# Mutating a minibinder against a fungal dioxygenase domain

Our target was the non-haem dioxygenase N-terminal domain-containing protein from Agaricomycetes.

Target sequence: MSLPIIDILPYLEDDRSPSNEARRREVATKIHNACVDYGFFYLDISSYVDPREPEELTTLARQFFSLPQEEKDKIALKNEDQARGYARLKENVTNGKADNHEGIDWYRPVEKPDKTKPLWGENQWPTVPTFREKYENWVDKMKALGLIVMGA

Starting binder: MPEYRLSISRSERDGETVETLAFELIDDDGNEILVFKRRRNADDDDDDASDDDLLVGRIDDHDDDQ

Computed backbone of the complex, before any changes:
Amino acid sequence: MSLPIIDILPYLEDDRSPSNEARRREVATKIHNACVDYGFFYLDISSYVDPREPEELTTLARQFFSLPQEEKDKIALKNEDQARGYARLKENVTNGKADNHEGIDWYRPVEKPDKTKPLWGENQWPTVPTFREKYENWVDKMKALGLIVMGA
Amino acid sequence: MPEYRLSISRSERDGETVETLAFELIDDDGNEILVFKRRRNADDDDDDASDDDLLVGRIDDHDDDQ
């Protein structure tokens, strides 16, 4: 069973013509039907996002993860609010390589940070050149997309 | 304003390395409005990475298995 893929291009264009309003209604109907039938759907974002953007984000992530561990630990969760920052987990596997997992979590910034409360601290950013700028731009684009979808 | 979570991760399991980029937008009721997830094998650095998944809708993973 494959979920529908919906192109929201009419909502991305600043076009108030009756023909575009008709296109928007068609998209809204597709979204409604998908929500009724499946509860969710895939979004075709090819007209909104250059595929090189997420590729660049992945490259920056790889640069960070390739740093020495002591550099990554500088932004560990414990240095902030126990929720925002870098974390890792190592698992020993008897018949194979140890399983390793590491990552960074970011959340919506809070106006008055309080690092004594989980999720209320400040986001911690790698110092890899352009990392923060590119990731914050991505967040802005994804938030804008979400608002468009909610309005449809 | 909706809440969001942005994450990146790298996982190694049985000699396989997978990198993930994820973004979740959550409304005031706790429902996921938009989920972007991209997974990529780290050994495939020349690939165009055409396997992006952008899921939109209400994703309810805490009910109904009882």

Every structure and outcome you will meet here was predicted by computer, not measured.

## Trial 1

We began with p.Tyr4Phe + p.Asp14Asn. The binder's Tyr4, on strand 1, lay against target Tyr107, Arg108, Pro109, Val139 and Lys143, while loop residue Asp14 sat near the like-charged target Asp99.

When this pair was modeled, the complex was about as stable as before, so the starting binder remained our working design. Phe4 kept those neighbors but lost a backbone hydrogen bond to Arg108, and Asn14 only grazed Asp99. The tyrosine hydroxyl seemed dispensable.

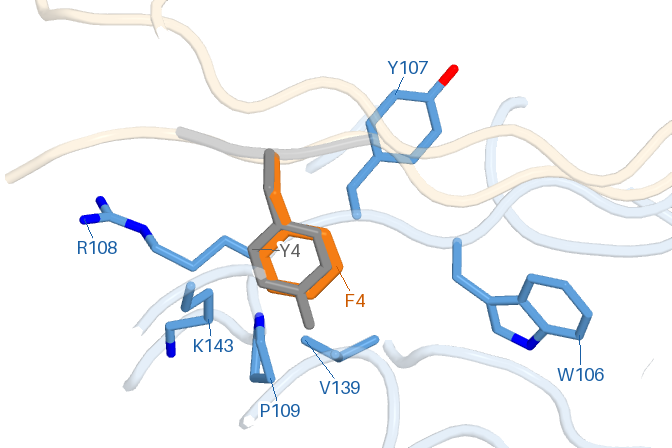
Here is p.Tyr4Phe near target Tyr107, Arg108 and Lys143, with the old side chain gray, the new one orange and target residues blue. In every panel, a dashed line is a polar contact in that particular model; the text counts only contacts that most of the models share.

## Trial 2

Next came p.Leu25Ile + p.Arg38Ala. Leu25, on strand 2, rested on target Gly146. Arg38, on strand 3, touched target Pro54 and formed a salt bridge with Glu55.

Predicted binding was preserved, and the working design stayed. Ile25 reached both Gly146 and Met150, while Ala38 lost contact. Either the salt bridge mattered little, or the extra packing offset its loss.

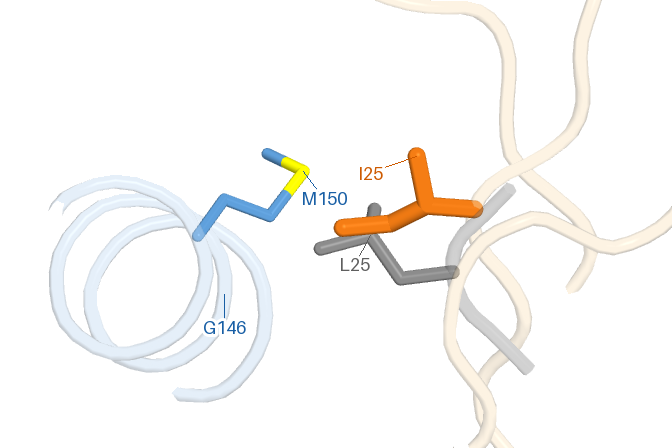
This is p.Leu25Ile beside target Gly146 and Met150.

## Trial 3

In p.Arg10Leu + p.Asp47Arg, the loop's Asp47 had no lasting partner. Arg10, on strand 1, touched target Phe65, hydrogen-bonded to its backbone and salt-bridged Glu102, but sat near the positive Lys72.

The predicted call was no real change, and we kept neither mutation. Leu10 retained the Phe65 packing and a backbone bond to Glu102; Arg47 found no partner. Perhaps arginine's attractions and repulsion had roughly cancelled.

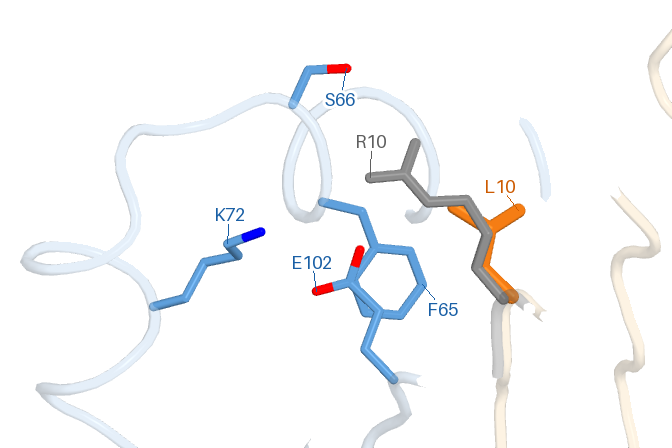
Here p.Arg10Leu appears with target Phe65, Lys72 and Glu102.

## Trial 4

We returned to Arg10 with p.Leu6Ser + p.Arg10Glu. Leu6, on the same strand, lay against target Trp106 and Val139 and paired with Trp106's backbone.

We annotated this pair as affinity-enhancing in the model, and it became the working design. Ser6 kept the backbone pairing and hydrogen-bonded to target Tyr135. Glu10 touched Arg62 and Phe65, trading repulsion from Lys72 for repulsion from Glu102. The binder's Met1 also settled against target Lys143 and Leu147. Serine's new bond plausibly helped, but we could not divide the credit.

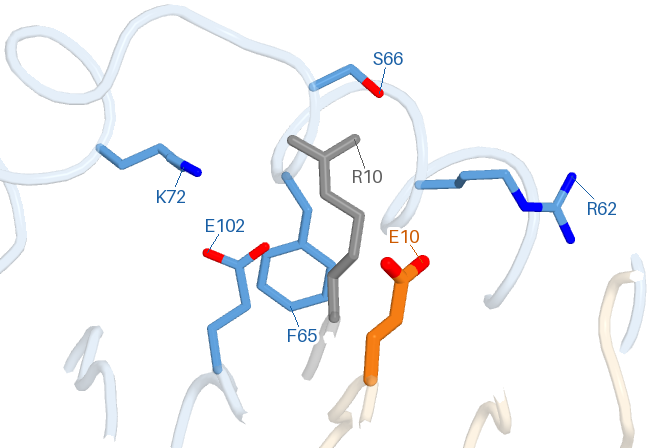
This shows p.Arg10Glu among target Arg62, Phe65, Lys72 and Glu102.

## Trial 5

Then came p.Pro2Asp + p.Leu25Asn. Pro2, in the opening loop, brushed target Arg108 and Leu147, and Leu25 covered target Gly146.

This variant's predicted binding was far weaker than the working design's, so we dropped it. Asp2 only skimmed Arg108, Asn25 lost contact, and binder Met1 let go of Arg108 and Lys143. Glycine leaves a helix surface exposed, which probably suited a nonpolar cover better than an amide, though the loosened loop may also have mattered.

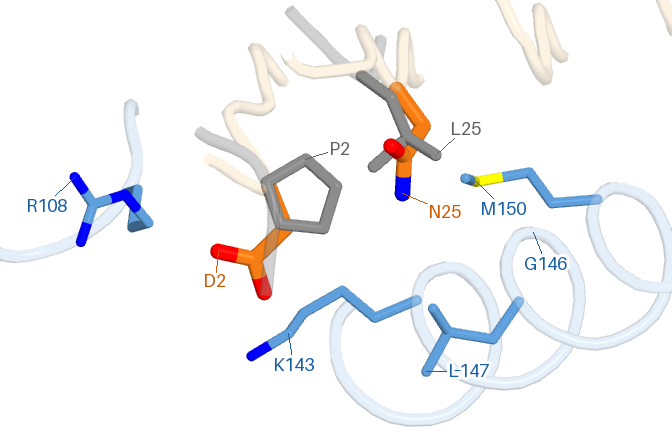
Here are p.Pro2Asp + p.Leu25Asn with target Arg108, Gly146 and Leu147.

## Trial 6

Two loop positions changed in p.Met1Tyr + p.Asp53Tyr. Met1 touched target Arg108, Lys143 and Leu147; Asp53 touched target Tyr42, close to the negative Asp44.

Once modeled, the complex was greatly destabilized, and we discarded both. Tyr1 gave up packing against Arg108 but hydrogen-bonded to Lys143's backbone, and Tyr53 reached Ile5, Tyr42 and Asp44. Meanwhile, binder Leu34 lost target Gly146 and Met150. The bulky rings may have shifted the binder, but the contacts hardly explained so large a drop.

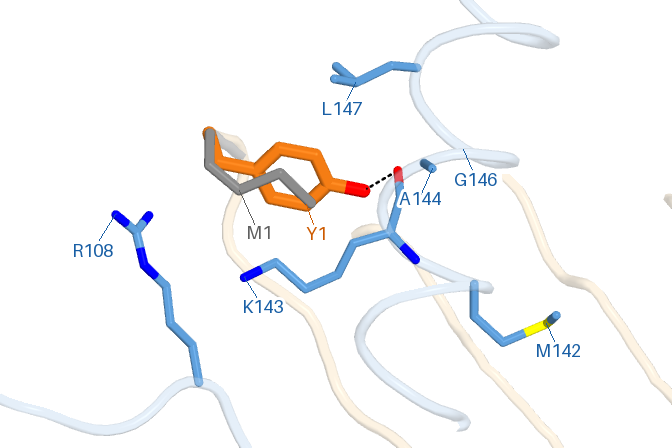
This is p.Met1Tyr near target Arg108, Lys143 and Leu147.

## Trial 7

With p.Tyr4Ile + p.Asp52Lys, we replaced the ring lying against target Arg108, Val139 and Lys143, and a loop aspartate touching target Pro51.

The mutant's computed binding was diminished, so it was set aside. Ile4 lost Val139, and binder Met1 lost Lys143 and Leu147, although Lys52 gained a backbone bond to target Ile45. Since phenylalanine had been tolerated, an aromatic ring at position 4 may have helped seat this end.

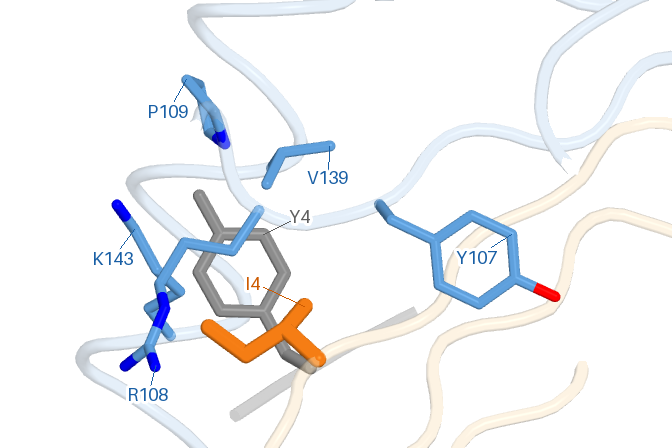
Here p.Tyr4Ile sits by target Arg108, Val139 and Lys143.

## Trial 8

Now consider p.Ser9Gln + p.Val56Thr. Ser9, on strand 1, only skimmed the target around Glu102. Val56, on strand 4, paired with target Phe41's backbone and nestled against Phe41 and Leu43.

The prediction was sharply reduced binding, and the working design stood. Gln9 remained peripheral, while Thr56 lost both the pairing and the packing. Threonine has roughly valine's shape, so its hydroxyl was a likely misfit in this oily site.

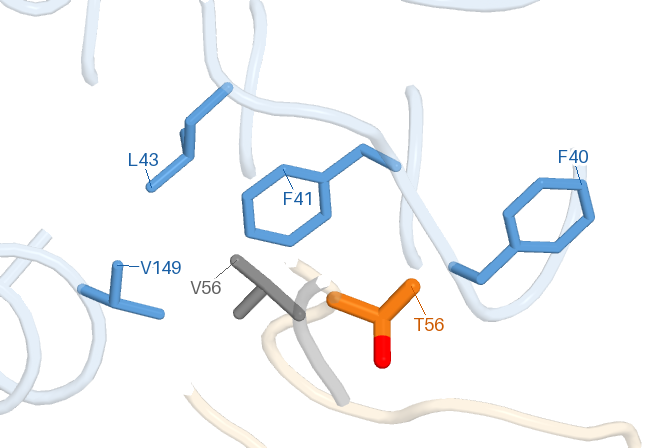
This shows p.Val56Thr with target Phe40, Phe41 and Leu43.

## Trial 9

The pair p.Ser9Val + p.Arg13Tyr changed that same serine and a strand 1 arginine, by then only grazing target Asp99.

Our annotation was affinity-neutral, as predicted, and neither was kept. Val9 stayed marginal and Tyr13 made no stable contact. Binder Ser11 and Glu12 lost hydrogen bonds, while Thr17 gained one to target Arg62. Position 9 looked tolerant, which pointed, without proof, toward Thr56 in the previous trial.

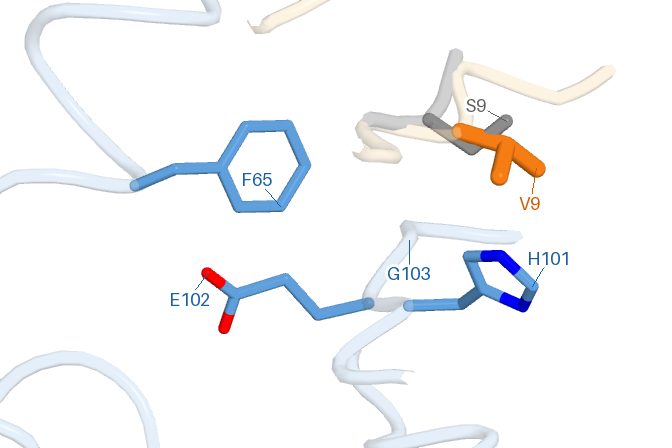
Here is p.Ser9Val near target Glu102 and Gly103.

## Trial 10

Next was p.Ser7Glu + p.Leu25Ala. Ser7, on strand 1, touched target Asp105 and hydrogen-bonded through its backbone to Tyr135. Leu25 still covered target Gly146.

This variant was expected to bind more weakly than the working design, and we left it behind. Glu7 kept the backbone bond but put negative charge beside Asp105, and Ala25 no longer reached the target. Either repulsion or lost packing could have been responsible.

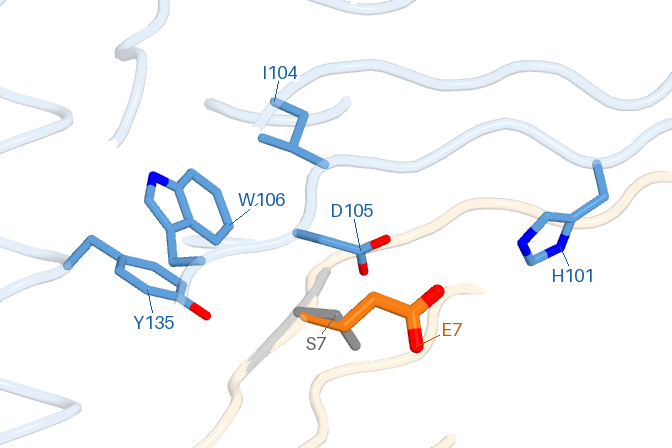
This is p.Ser7Glu beside target Asp105 and Tyr135.

## Trial 11

In p.Phe23Ala + p.Arg40Glu, Phe23 of strand 2 had leaned on target Met142 and Lys143, and Arg40 of strand 3 had salt-bridged target Glu55.

Modeling showed a much less stable complex, so neither went forward. Ala23 retained only Met142, Glu40 touched Thr58 with the bridge gone, and binder Met1 lost contacts too. Removing a large nonpolar surface and reversing a complementary charge probably both hurt.

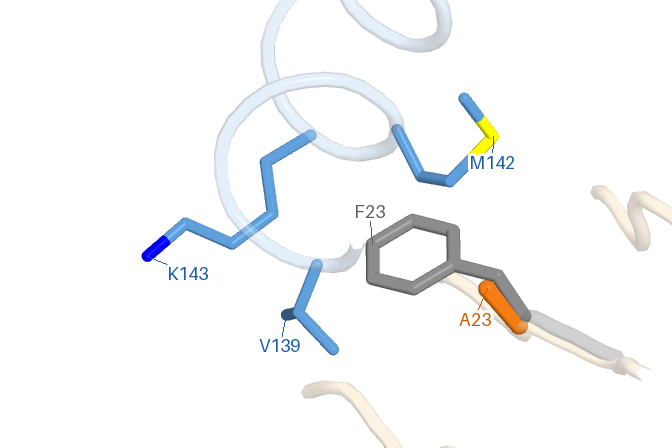
Here p.Phe23Ala faces target Val139, Met142 and Lys143.

## Trial 12

Then we had p.Ser11Arg + p.Asp52Arg. Ser11, on strand 1, hydrogen-bonded to target His101, and Asp52 touched target Pro51.

Modeled binding fell, and the working design held. Arg11 exchanged that hydrogen bond for packing against His101 and a salt bridge to Asp99; Arg52 merely brushed target Ile5. Notice that both positive replacements at position 52 lost Pro51 and fared worse, though neither was tested alone.

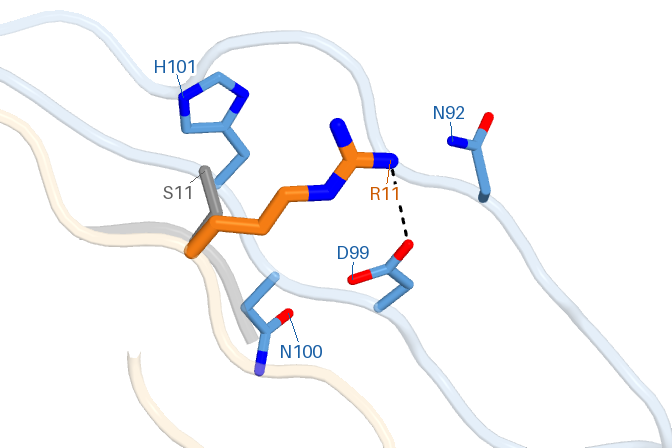
This shows p.Ser11Arg with target Asp99 and His101.

## Trial 13

Take p.Glu19Asp + p.Ile33Thr. Glu19, on strand 2, hydrogen-bonded to target Thr58 and salt-bridged Arg62. Ile33, on strand 3, lightly touched target Met150.

The computed verdict was reduced binding, so both were dropped. Asp19 still touched Thr58 but lost both polar links, perhaps through its shorter reach. Thr33 stayed marginal, but its neighbor Leu34 lost target Gly146, Val149 and Met150, offering another explanation.

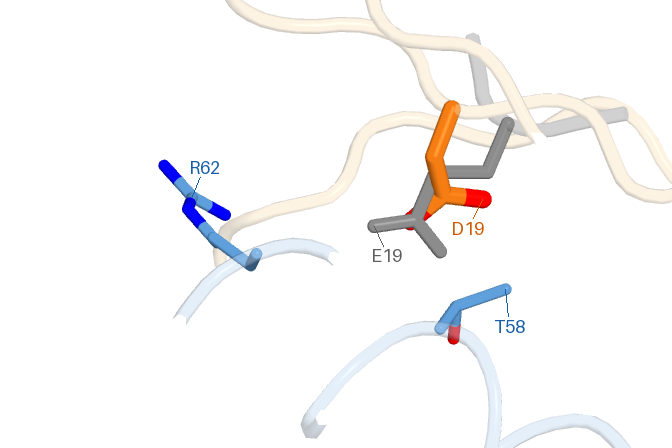
Here is p.Glu19Asp near target Thr58 and Arg62.

## Trial 14

Strand 3 carried p.Phe36Tyr + p.Arg38Gly. Phe36 lay across target Met142, Leu145, Gly146 and Val149, while Arg38 engaged target Pro54 and Glu55.

We annotated the pair as strongly affinity-reducing in the prediction and discarded it. Tyr36 touched only Trp138 and Met142, and Gly38 lost contact. Alanine at 38 had been tolerated, so the likelier causes were a hydroxyl in a nonpolar patch or glycine loosening the strand.

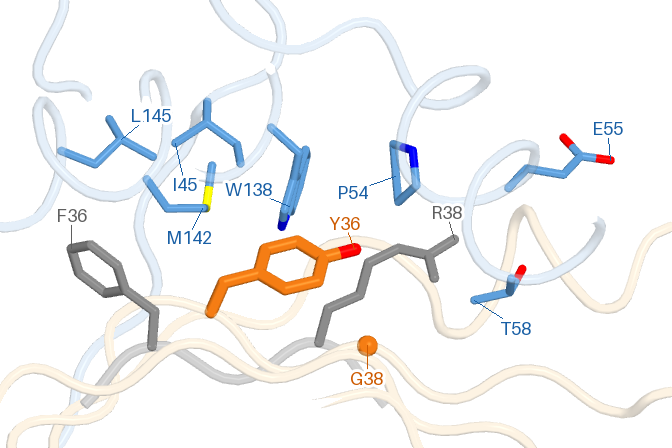
This shows p.Phe36Tyr + p.Arg38Gly with target Pro54, Glu55, Trp138 and Met142.

## Trial 15

In p.Arg5Val + p.Leu55Ile, Arg5 of strand 1 had touched and hydrogen-bonded to target Tyr107. Leu55 of strand 4 had lain against target Phe40 and Tyr42.

Here, predicted binding was weaker than the working design's, and we kept neither. Val5 still touched Tyr107 but lost the hydrogen bond, and Ile55 lost Phe40. Both branch close to the backbone and may have lacked reach.

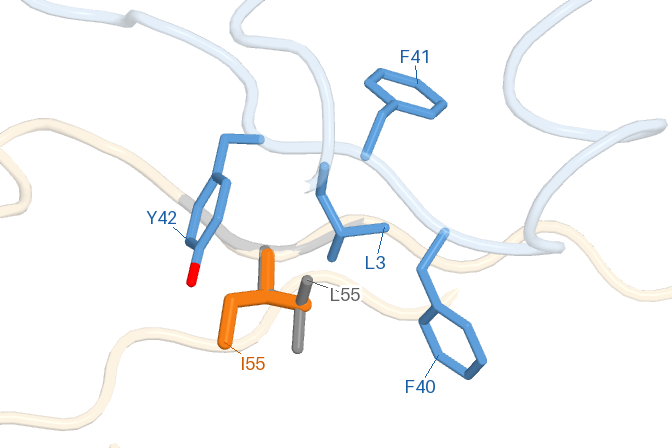
Here p.Leu55Ile sits by target Phe40 and Tyr42.

## Trial 16

We came to p.Glu19Thr + p.Gly57Arg. Glu19 engaged target Thr58 and Arg62, while Gly57, on strand 4, skimmed target Gly39 and Phe40.

When these were modeled, the complex was stabilized, giving a new working design. Thr19 touched Thr58 and, unlike aspartate, hydrogen-bonded to Arg62, which now salt-bridged binder Glu10. Arg57 lay against Phe40. Either the rearranged polar network or the added packing could have explained the gain.

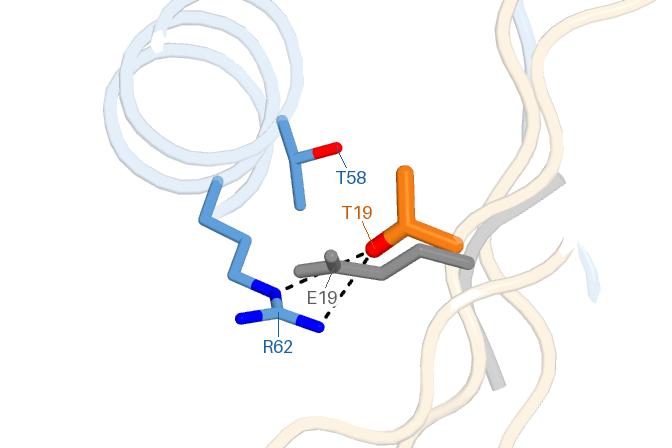
This is p.Glu19Thr with target Thr58 and Arg62.

## The best design and its lessons

The best design carried p.Leu6Ser + p.Arg10Glu + p.Glu19Thr + p.Gly57Arg. Its modeled interface was confident, and its predicted binding far exceeded the starting binder's.

Final sequence: MPEYRSSISESERDGETVTTLAFELIDDDGNEILVFKRRRNADDDDDDASDDDLLVRRIDDHDDDQ

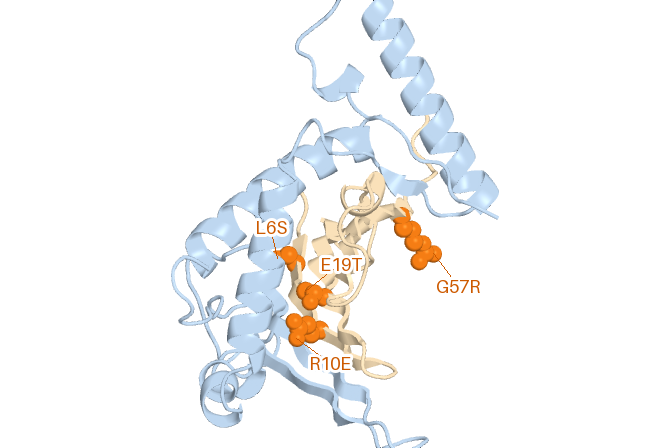
Here is the whole final complex, with the target pale blue, the binder pale orange and the changed side chains as orange spheres.

So what did this target want? The predictions favored backbone pairing along two edges: binder strand 1 with target Asn100 through Arg108, and strand 4 with target Phe41 and Leu43.

They favored nonpolar cover for the target helix around Met142 to Met150, from binder Phe23, Leu34, Phe36 and leucine or isoleucine at 25, with Met1 and an aromatic residue at 4 near its Lys143. On strand 4, they favored Leu55, Val56 and Arg57 against the target's Phe40 to Leu43.

Among polar partners, the favored design offered Ser6 to target Tyr135, Glu10 and Thr19 to Arg62, Arg40 to Glu55, and Ser11 to His101. Because mutations came in pairs, each individual preference remained an inference.

Finally, the predictions argued against shrinking binder positions 23 or 25, putting polar groups at 25, 36 or 56, and placing glycine at 38. They also disfavored acids at 7 or 40, positive charge at 52, and tyrosines at 1 and 53 together.